Reading mutations at the interface of an antibody and RusA

The target is the crossover junction endodeoxyribonuclease RusA from Pseudomonas sp. RIT 411: MTEILLPWPPSNNTYYRRVGAKTLISEKGRQYTRVVTQLCVVAKLARRDGRLQVVITACPPDRRQRDLDNMLKGLLDALTHGGAWIDDSQIDDLRIVRGPVTAGGTVSIQIEEISA

The starting binder is an antibody Fv, numbered sequentially along each chain: VH: EVQLQESGPGLVKPSQSLSLTCTVTGYSITSGYSWNWLRQLPGNKLEWMGYINYEGDTSYNPSLKRRISITRDTSKNQFFLQLNSVTTEDTATYYCARMGEPPFQEMDYWGQGTSVTVSS VL: DIQMTQTTSSLSASLGDRVTISCRASQDIKLKLNWYQQKPDGTVKLLIYYTIVLESGVPSRFSGSGSGTDYSLTISNLDQDDIATYFCQQVYSRTLTFGGGTKLEIK

In silico complex, binder last:
Amino acid sequence: MTEILLPWPPSNNTYYRRVGAKTLISEKGRQYTRVVTQLCVVAKLARRDGRLQVVITACPPDRRQRDLDNMLKGLLDALTHGGAWIDDSQIDDLRIVRGPVTAGGTVSIQIEEISA
Amino acid sequence: EVQLQESGPGLVKPSQSLSLTCTVTGYSITSGYSWNWLRQLPGNKLEWMGYINYEGDTSYNPSLKRRISITRDTSKNQFFLQLNSVTTEDTATYYCARMGEPPFQEMDYWGQGTSVTVSS
Amino acid sequence: DIQMTQTTSSLSASLGDRVTISCRASQDIKLKLNWYQQKPDGTVKLLIYYTIVLESGVPSRFSGSGSGTDYSLTISNLDQDDIATYFCQQVYSRTLTFGGGTKLEIK
């Protein structure tokens, strides 16, 4: 089982920007992706080709109400780019859980291969 | 390239006010970031003093709150430090720096620093 | 206020060495730690943010590590240009605080 601690991601609306009919990664999204990529390298993550269970514990920065899924697309895209897996289609079991309020916010990602 | 440069008097008498200017080139202070003042006291003690962000909101170190004011002139792309009622303990090298947004708050560009002595 | 402690105030090492500079926070800062280099002329440069992320243009021989209250900056293959004082900074609380600095000298 692999666990990695990440900074609180930008919301999906902040991670991406609209340019005409296109959706592009924003500067905030690119910075977050660079951070996640370096964190994956330091954690020595090896891309696995098997089926994965991924548990995300989201510890928000304050008590404001937030939908847990508002950060998922950007977060999973950054992890894919960072080499946590080859493709997020490998994820057969995805759970996101709200954790305790933590100053500045944090996200914990637990990755485990599903035994054949 | 973003550059910050401090300017102001190098000598201030006790009980007077210290006023410094940070001139920013290569980025508009209203376009993003927080614009910070810091000082380095004797013994390598770096102290964050406060900032004014791109929207004009301020945040101050509680240890200085009654004495500090940070303002800006957006037409000149400058921001200012005023520290009131100075004592010899305010003798330091003063820096201005640009700071990124949470969660990283990295200070990626610093001025060269300006030495200020508080002496009778 | 969160106190940041760099127990070693001065370090002496040889060219090509590997050194580690420690930084301890008075409480868990959740990886919200940045490292700065101050050259002898007083100029300050960001090295690392969020514990491990190298700023653009910083050589890969610099690396950061740590968690909770204990953090480190490692400099490999020491170079003459690494003569400087190194500061950690927490950005977990609203009042930003720095460590006392570690001066690195090349003998």
């Amino acid at each position: 089982m692999t666990e990695i601690l990440l900074p609180w991601p930008p919301s999906n609306n902040t991670y991406y920007r609209r340019v005409g009919a296109k959706t592009l990664i924003s500067e905030k999204g690119r910075q977050y992706t660079r951070v996640v990529t370096q964190l994956c390298v330091v954690a020595k993550l090896a891309r696995r080709d098997g089926r994965l269970q991924v548990v995300i514990t989201a510890c928000p920065p304050d008590r404001r109400q937030r939908d847990l899924d508002n950060m998922l697309k950007g977060l999973l895209d950054a992890l894919t780019h960072g080499g946590a897996w080859i493709d997020d289609s490998q994820i057969d079991d995805l759970r996101i859980v709200r954790g305790p309020v933590t100053a500045g916010g944090t996200v914990s990602i637990q990755i485990e291969e599903i035994s054949a | 390239e973003v550059q910050l440069q401090e300017s102001g008097p190098g000598l201030v008498k006790p009980s007077q006010s210290l006023s410094l200017t940070c001139t920013v080139t290569g980025y508009s202070i209203t376009s993003g970031y927080s614009w910070n003042w810091l000082r380095q006291l004797p013994g390598n003690k770096l102290e964050w003093m406060g900032y004014i962000n791109y929207e004009g909101d301020t945040s101050y170190n509680p240890s200085l709150k009654r004495r500090i004011s940070i303002t800006r002139d957006t037409s000149k792309n400058q921001f200012f430090l005023q520290l009131n009622s100075v004592t010899t303990e305010d003798t330091a090298t003063y820096y201005c720096a640009r700071m990124g947004e949470p969660p990283f708050q990295e200070m990626d560009y610093w001025g060269q620093g300006t030495s200020v002595t508080v002496s009778s | 206020d969160i106190q940041m402690t760099q127990t070693t105030s001065s370090l002496s090492a040889s060219l090509g060495d590997r050194v580690t500079i420690s930084c301890r926070a008075s409480q868990d800062i959740k990886l919200k730690l940045n490292w700065y280099q101050q050259k002898p002329d007083g100029t300050v440069k960001l090295l690392i943010y969020y514990t491990i992320v190298l700023e653009s243009g910083v050589p890969s021989r610099f690396s950061g590590s740590g968690s909770g209250t204990d953090y480190s900056l490692t400099i490999s293959n020491l170079d003459q240009d690494d003569i400087a004082t190194y500061f950690c900074q927490q950005v977990y609380s609203r009042t930003l605080t720095f460590g006392g600095g570690t001066k690195l000298e090349i003998k």

Every structure and binding outcome here comes from computation, not experiment.

The site spans a target helix running through Lys28 to Val42, a stretch around Pro7, and a loop near Ala103. Heavy-chain Glu101 forms a salt bridge with target Lys28, heavy-chain Glu106 hydrogen-bonds to Gln31, and heavy-chain Phe104 lies against Pro7, Gln31 and Val35. Light-chain residues 49 to 54 reach the helix and Pro7, while light-chain Lys30, Lys32 and Tyr92 meet the loop.

The first variant changes light-chain tyrosine 49 to aspartate, tyrosine 50 to phenylalanine and isoleucine 52 to leucine, and ranks far lower than the start. The original residues cover target Val35, Pro7 and the Gln38, Leu39 and Val42 patch, respectively. No reliable pose emerges. A charge beside Val35 is a plausible problem, but the three effects cannot be separated.

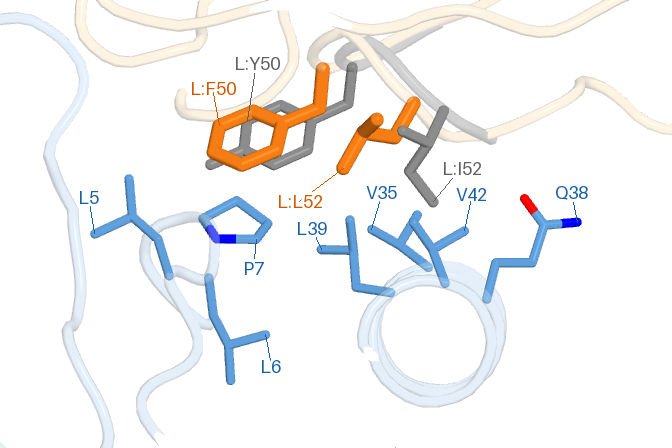
Light-chain isoleucine 52 to leucine and tyrosine 50 to phenylalanine near target Pro7 and Leu39, with old side chains gray, new ones orange and target residues blue. Dashes in these pictures mark polar contacts in a single prediction; the text goes by what most predictions agree on, which may be fewer bonds.

Changing light-chain tyrosine 50 to proline and isoleucine 52 to valine also ranks far lower, with no trustworthy pose. Proline removes the aromatic ring from target Pro7 and constrains the backbone, which seems more disruptive than trimming one carbon from isoleucine.

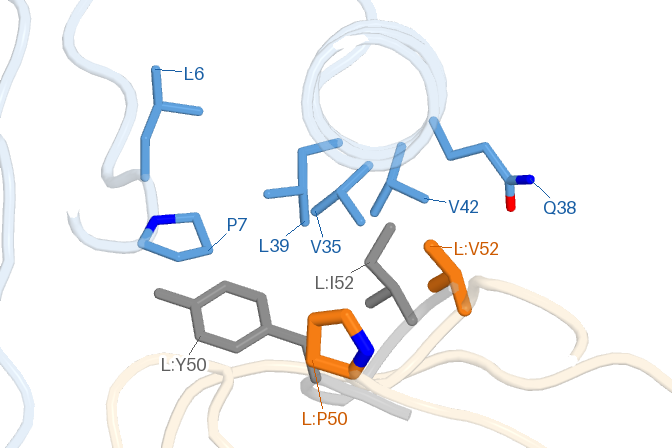
Light-chain isoleucine 52 to valine and tyrosine 50 to proline, with target Pro7, Leu39 and Val42.

With heavy-chain proline 103 to glutamate and light-chain isoleucine 52 to lysine, the antibody is predicted to bind much worse. The proline only grazes target Pro7, Trp8 and Gly104, whereas the isoleucine rests on Leu39 and Val42. Both mutations bring charge to largely nonpolar surfaces, perhaps explaining why no pose is dependable.

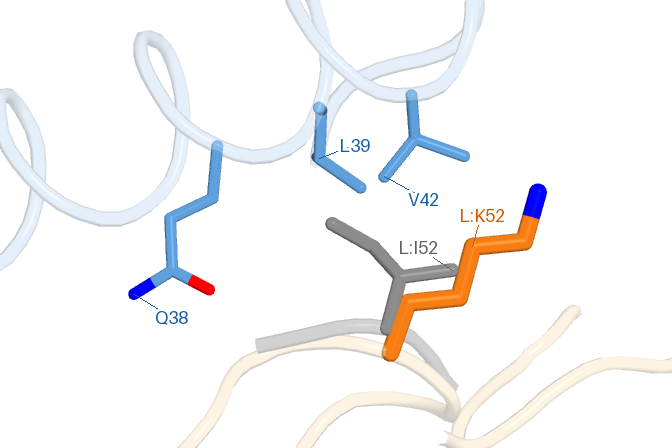
Light-chain isoleucine 52 to lysine, with target Gln38, Leu39 and Val42.

Next come light-chain leucine 31 to aspartate and tyrosine 50 to lysine, and the variant ranks far lower. The leucine has no steady contact to lose, but the tyrosine covers target Pro7, where a flexible, charged lysine is probably a poor substitute. The binding geometry becomes uncertain.

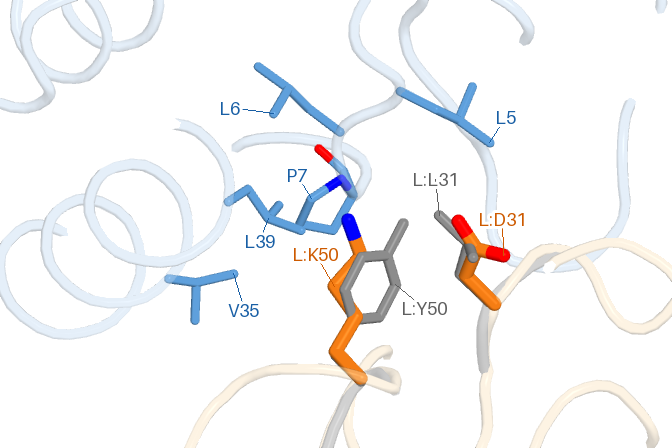
Light-chain tyrosine 50 to lysine and leucine 31 to aspartate, overlaid on the earlier pose near target Leu5 and Pro7.

Light-chain tyrosine 49 to glycine, isoleucine 52 to asparagine and tyrosine 92 to isoleucine together are predicted to bind much worse. They take rings away from target Val35 and Ala103 and put a polar amide by Leu39. Lost hydrophobic packing could account for the lack of a credible pose.

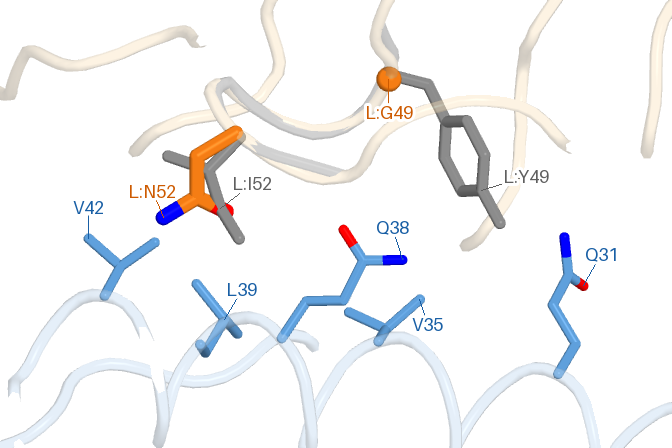
Light-chain isoleucine 52 to asparagine and tyrosine 49 to glycine, overlaid on the earlier pose near target Val35 and Leu39.

Heavy-chain glycine 32 to aspartate with light-chain valine 53 to threonine ranks higher, becoming the best design so far. Where glycine had no steady contact, aspartate adds a salt bridge to target Lys28. Threonine keeps valine's contact with target Val35 but leaves Gln38, and the backbone hydrogen bond from light-chain Leu54 to Gln38 disappears. Meanwhile, heavy-chain Pro103 settles onto target Pro7, light-chain Tyr49 onto Gln31, and light-chain Tyr50 onto Val35. Either the charge pairing or the repacking could help, and both mutations carry forward.

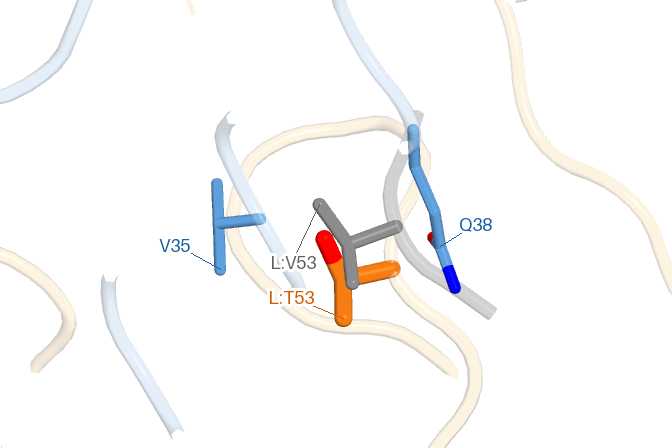
Light-chain valine 53 to threonine, with target Val35 and Gln38.

On this new background, light-chain leucine 31 to glycine, tyrosine 50 to asparagine and tyrosine 92 to arginine rank far lower. Light-chain Tyr50 now spans target Pro7, Val35 and Leu39, a greasy surface that small, polar asparagine is unlikely to cover. The ring on target Ala103 goes too, and no pose is reliable.

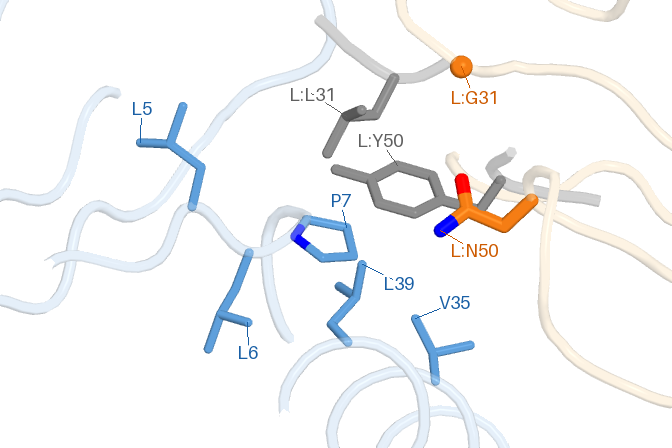
Light-chain tyrosine 50 to asparagine and leucine 31 to glycine, with target Leu5, Pro7, Val35 and Leu39.

Another variant pairs light-chain leucine 31 to tyrosine with tyrosine 50 to leucine and is predicted to bind much worse, again without a settled pose. Hydrophobicity alone may be insufficient at position 50, although a bulky ring at 31, where leucine just brushes target Leu5, could also interfere.

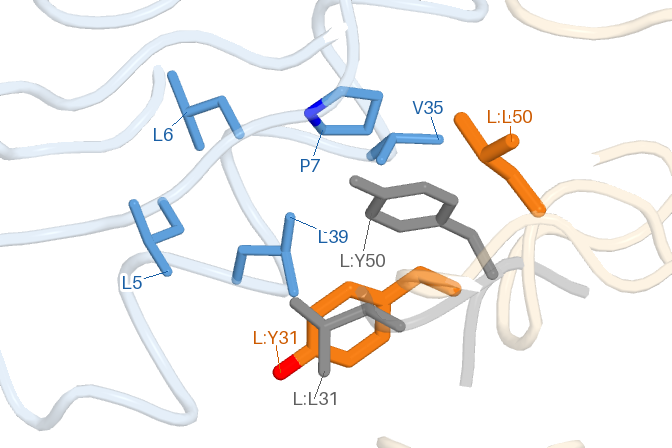
Light-chain tyrosine 50 to leucine and leucine 31 to tyrosine, with target Leu5, Pro7, Val35 and Leu39.

Heavy-chain serine 31 to isoleucine and glutamine 105 to glutamate, combined with light-chain isoleucine 52 to valine, are predicted to bind better. Neither heavy-chain position contacts the target steadily, before or after. Valine keeps target Gln38 and Leu39 and recovers Val42, which isoleucine no longer reached, while light-chain Lys30 and Leu31 come to rest on target Leu5. The smaller side chain may allow closer seating, though its contribution is not isolated. All three mutations enter the best design so far.

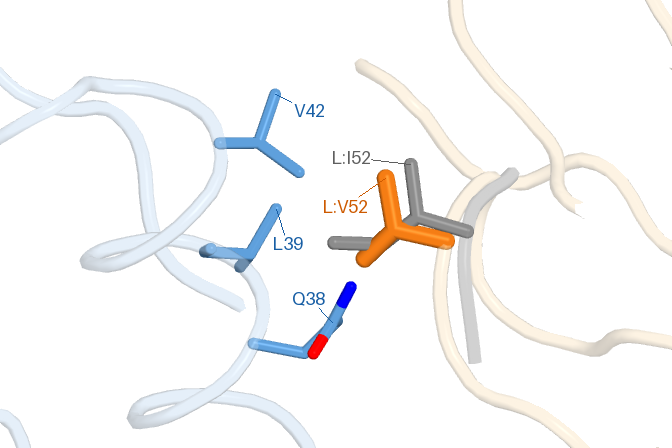
Light-chain isoleucine 52 to valine, with target Gln38, Leu39 and Val42.

Light-chain lysine 30 to leucine and arginine 94 to lysine leave the ranking about the same and are not kept. Lysine's packing against target Leu5 gives way to glancing contacts with Leu5, Thr102 and Thr106, and position 94 still has no steady contact. This edge of the interface appears tolerant.

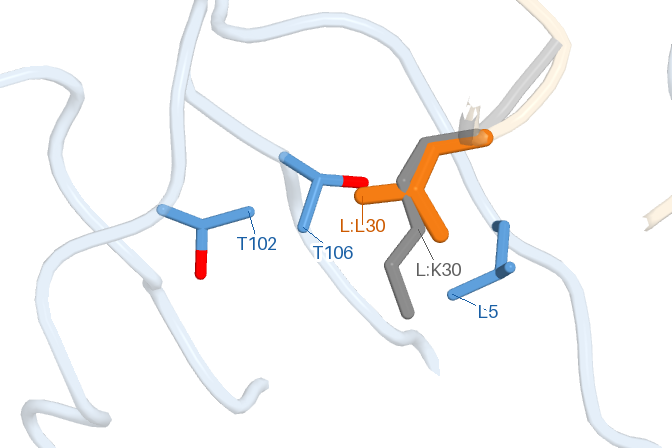
Light-chain lysine 30 to leucine, with target Leu5, Thr102 and Thr106.

A variant carrying heavy-chain phenylalanine 104 to glutamate, plus light-chain threonine 53 to isoleucine and tyrosine 92 to phenylalanine, ranks far lower. Heavy-chain Phe104 nestles among target Pro7, Gln31, Tyr32 and Val35, where burying a carboxylate should be costly. With no dependable pose, the new contacts cannot be read.

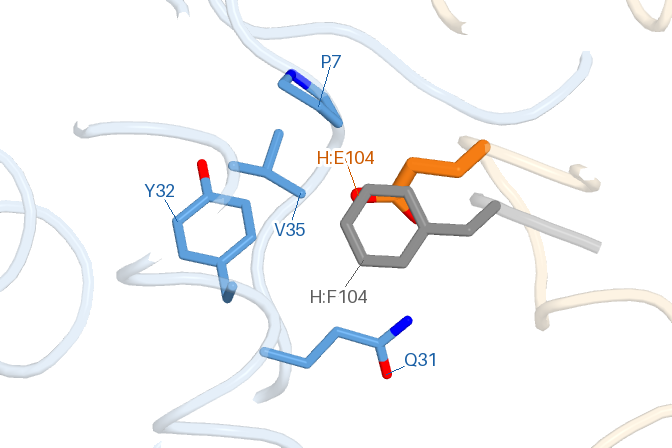
Heavy-chain phenylalanine 104 to glutamate, with target Pro7, Gln31, Tyr32 and Val35.

Predicted binding is essentially unchanged by heavy-chain glutamate 105 to glycine and glutamate 106 to aspartate. The shorter acid at 106 still hydrogen-bonds to target Gln31, and position 105 remains without a steady partner. Light-chain Lys30 slips off target Leu5 at little apparent cost. The best design so far stands.

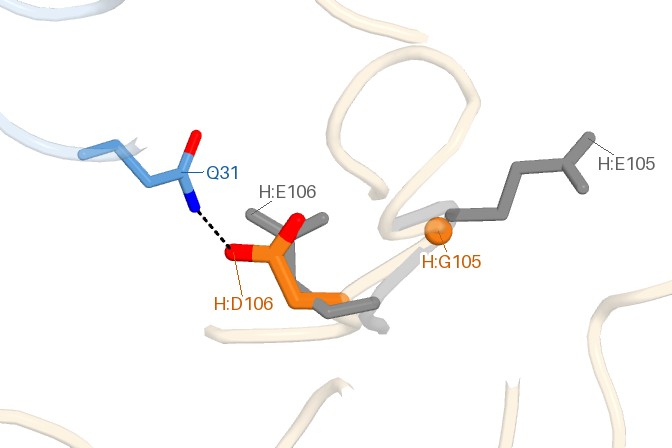
Heavy-chain glutamate 106 to aspartate and glutamate 105 to glycine, with target Gln31.

Light-chain threonine 53 to isoleucine and tyrosine 92 to phenylalanine, now without the heavy-chain mutation, still rank far lower. A pose survives, implicating heavy-chain Glu104 in its earlier loss. Phenylalanine retains target Ala103, but isoleucine touches Val35 and Gln38 where threonine touched Arg34 and Val35. Heavy-chain Phe104 loses target Tyr32, and light-chain Lys30 and Leu31 lose Leu5, suggesting that the antibody shifts.

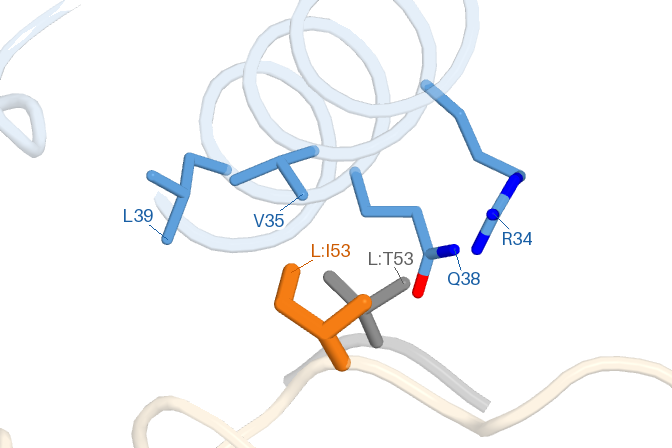
Light-chain threonine 53 to isoleucine, with target Arg34, Val35, Gln38 and Leu39.

The antibody is predicted to bind much worse with light-chain threonine 53 to valine, arginine 94 to leucine and threonine 95 to proline. Valine likewise trades target Arg34 for Gln38. Heavy-chain Phe104 again leaves target Tyr32, light-chain Lys30 leaves Leu5, and light-chain Tyr49 leaves Gln31. Positions 94 and 95 make no steady contact, though proline could reshape their loop.

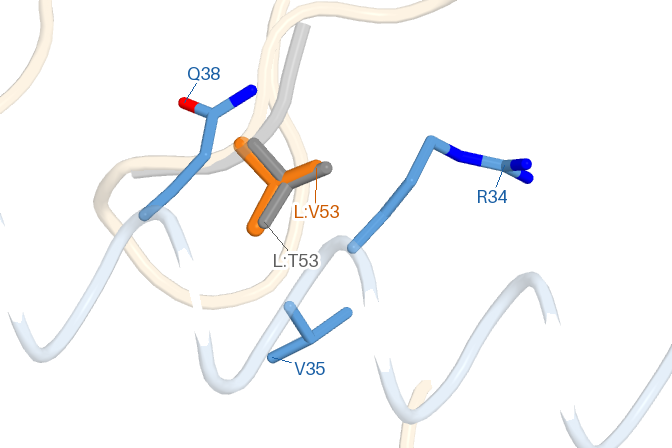
Light-chain threonine 53 to valine, with target Arg34, Val35 and Gln38.

Pairing light-chain leucine 31 to isoleucine with threonine 53 to valine ranks far lower as well. Isoleucine only skims target Leu5 and Leu39. Valine keeps target Arg34 and Val35 and adds Gln38, and light-chain Tyr49 gains a hydrogen bond to Gln31, yet heavy-chain Phe104 loses Tyr32. These contacts hardly explain so large a drop. Since valine and threonine are similar in shape, the recurring pattern suggests that threonine's hydroxyl suits this partly polar spot, though position 53 never changes alone.

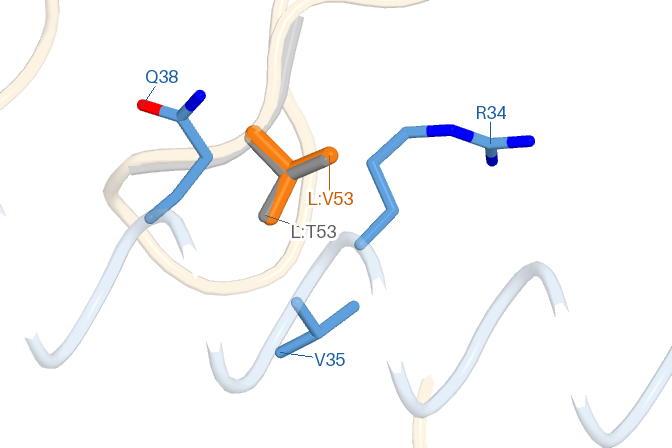
Light-chain threonine 53 to valine, shown beside target Arg34, Val35 and Gln38.

Heavy-chain phenylalanine 104 to leucine with light-chain tyrosine 92 to tryptophan is predicted to bind much worse. Leucine holds target Gln31 and Val35 but loses Pro7 and Tyr32, probably for want of a broad, flat ring. Tryptophan adds target Thr102 to Ala103, and heavy-chain Pro103 reaches Trp8, but these gains evidently do not compensate.

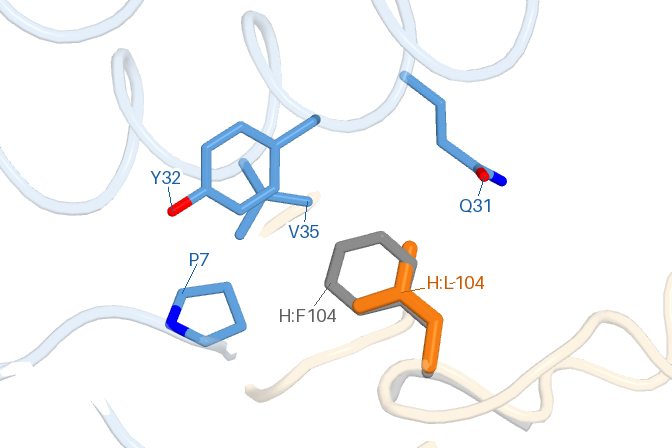
Heavy-chain phenylalanine 104 to leucine, with target Pro7, Gln31, Tyr32 and Val35.

The best design overall carries heavy-chain Ile31, Asp32 and Glu105 with light-chain Val52 and Thr53. It ranks far higher than the start, and its interface is predicted with confidence.

Its sequence is: VH: EVQLQESGPGLVKPSQSLSLTCTVTGYSITIDYSWNWLRQLPGNKLEWMGYINYEGDTSYNPSLKRRISITRDTSKNQFFLQLNSVTTEDTATYYCARMGEPPFEEMDYWGQGTSVTVSS VL: DIQMTQTTSSLSASLGDRVTISCRASQDIKLKLNWYQQKPDGTVKLLIYYTVTLESGVPSRFSGSGSGTDYSLTISNLDQDDIATYFCQQVYSRTLTFGGGTKLEIK

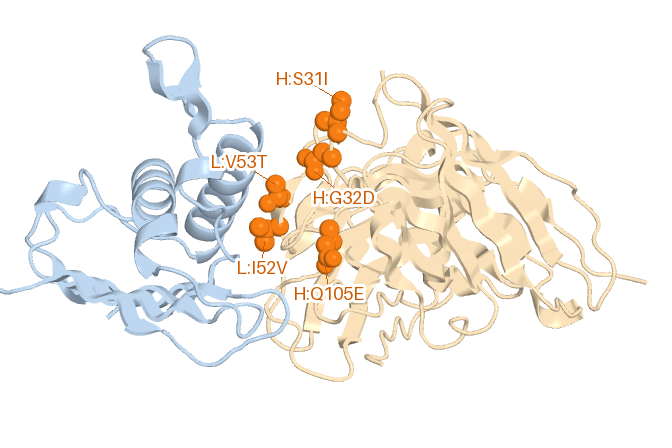
The whole final complex, with the target pale blue, the binder pale orange and side chains that differ from the start as orange spheres.

For this target, the predictions favor aromatic cover around Pro7 and Val35, supplied by heavy-chain Phe104 and light-chain Tyr49 and Tyr50, with light-chain Tyr92 on Ala103. They favor a compact hydrophobic residue at light-chain 52 against Leu39 and Val42, and threonine at light-chain 53 beside Arg34. On the polar side, they favor acids at heavy-chain 32 and 101 for Lys28, and either glutamate or aspartate at heavy-chain 106 for Gln31. Light-chain 30 and heavy-chain 105 look more permissive. Although every variant combines mutations, the patterns argue against charges on the nonpolar patches, replacing the tyrosines or heavy-chain Phe104, and valine or isoleucine at light-chain 53.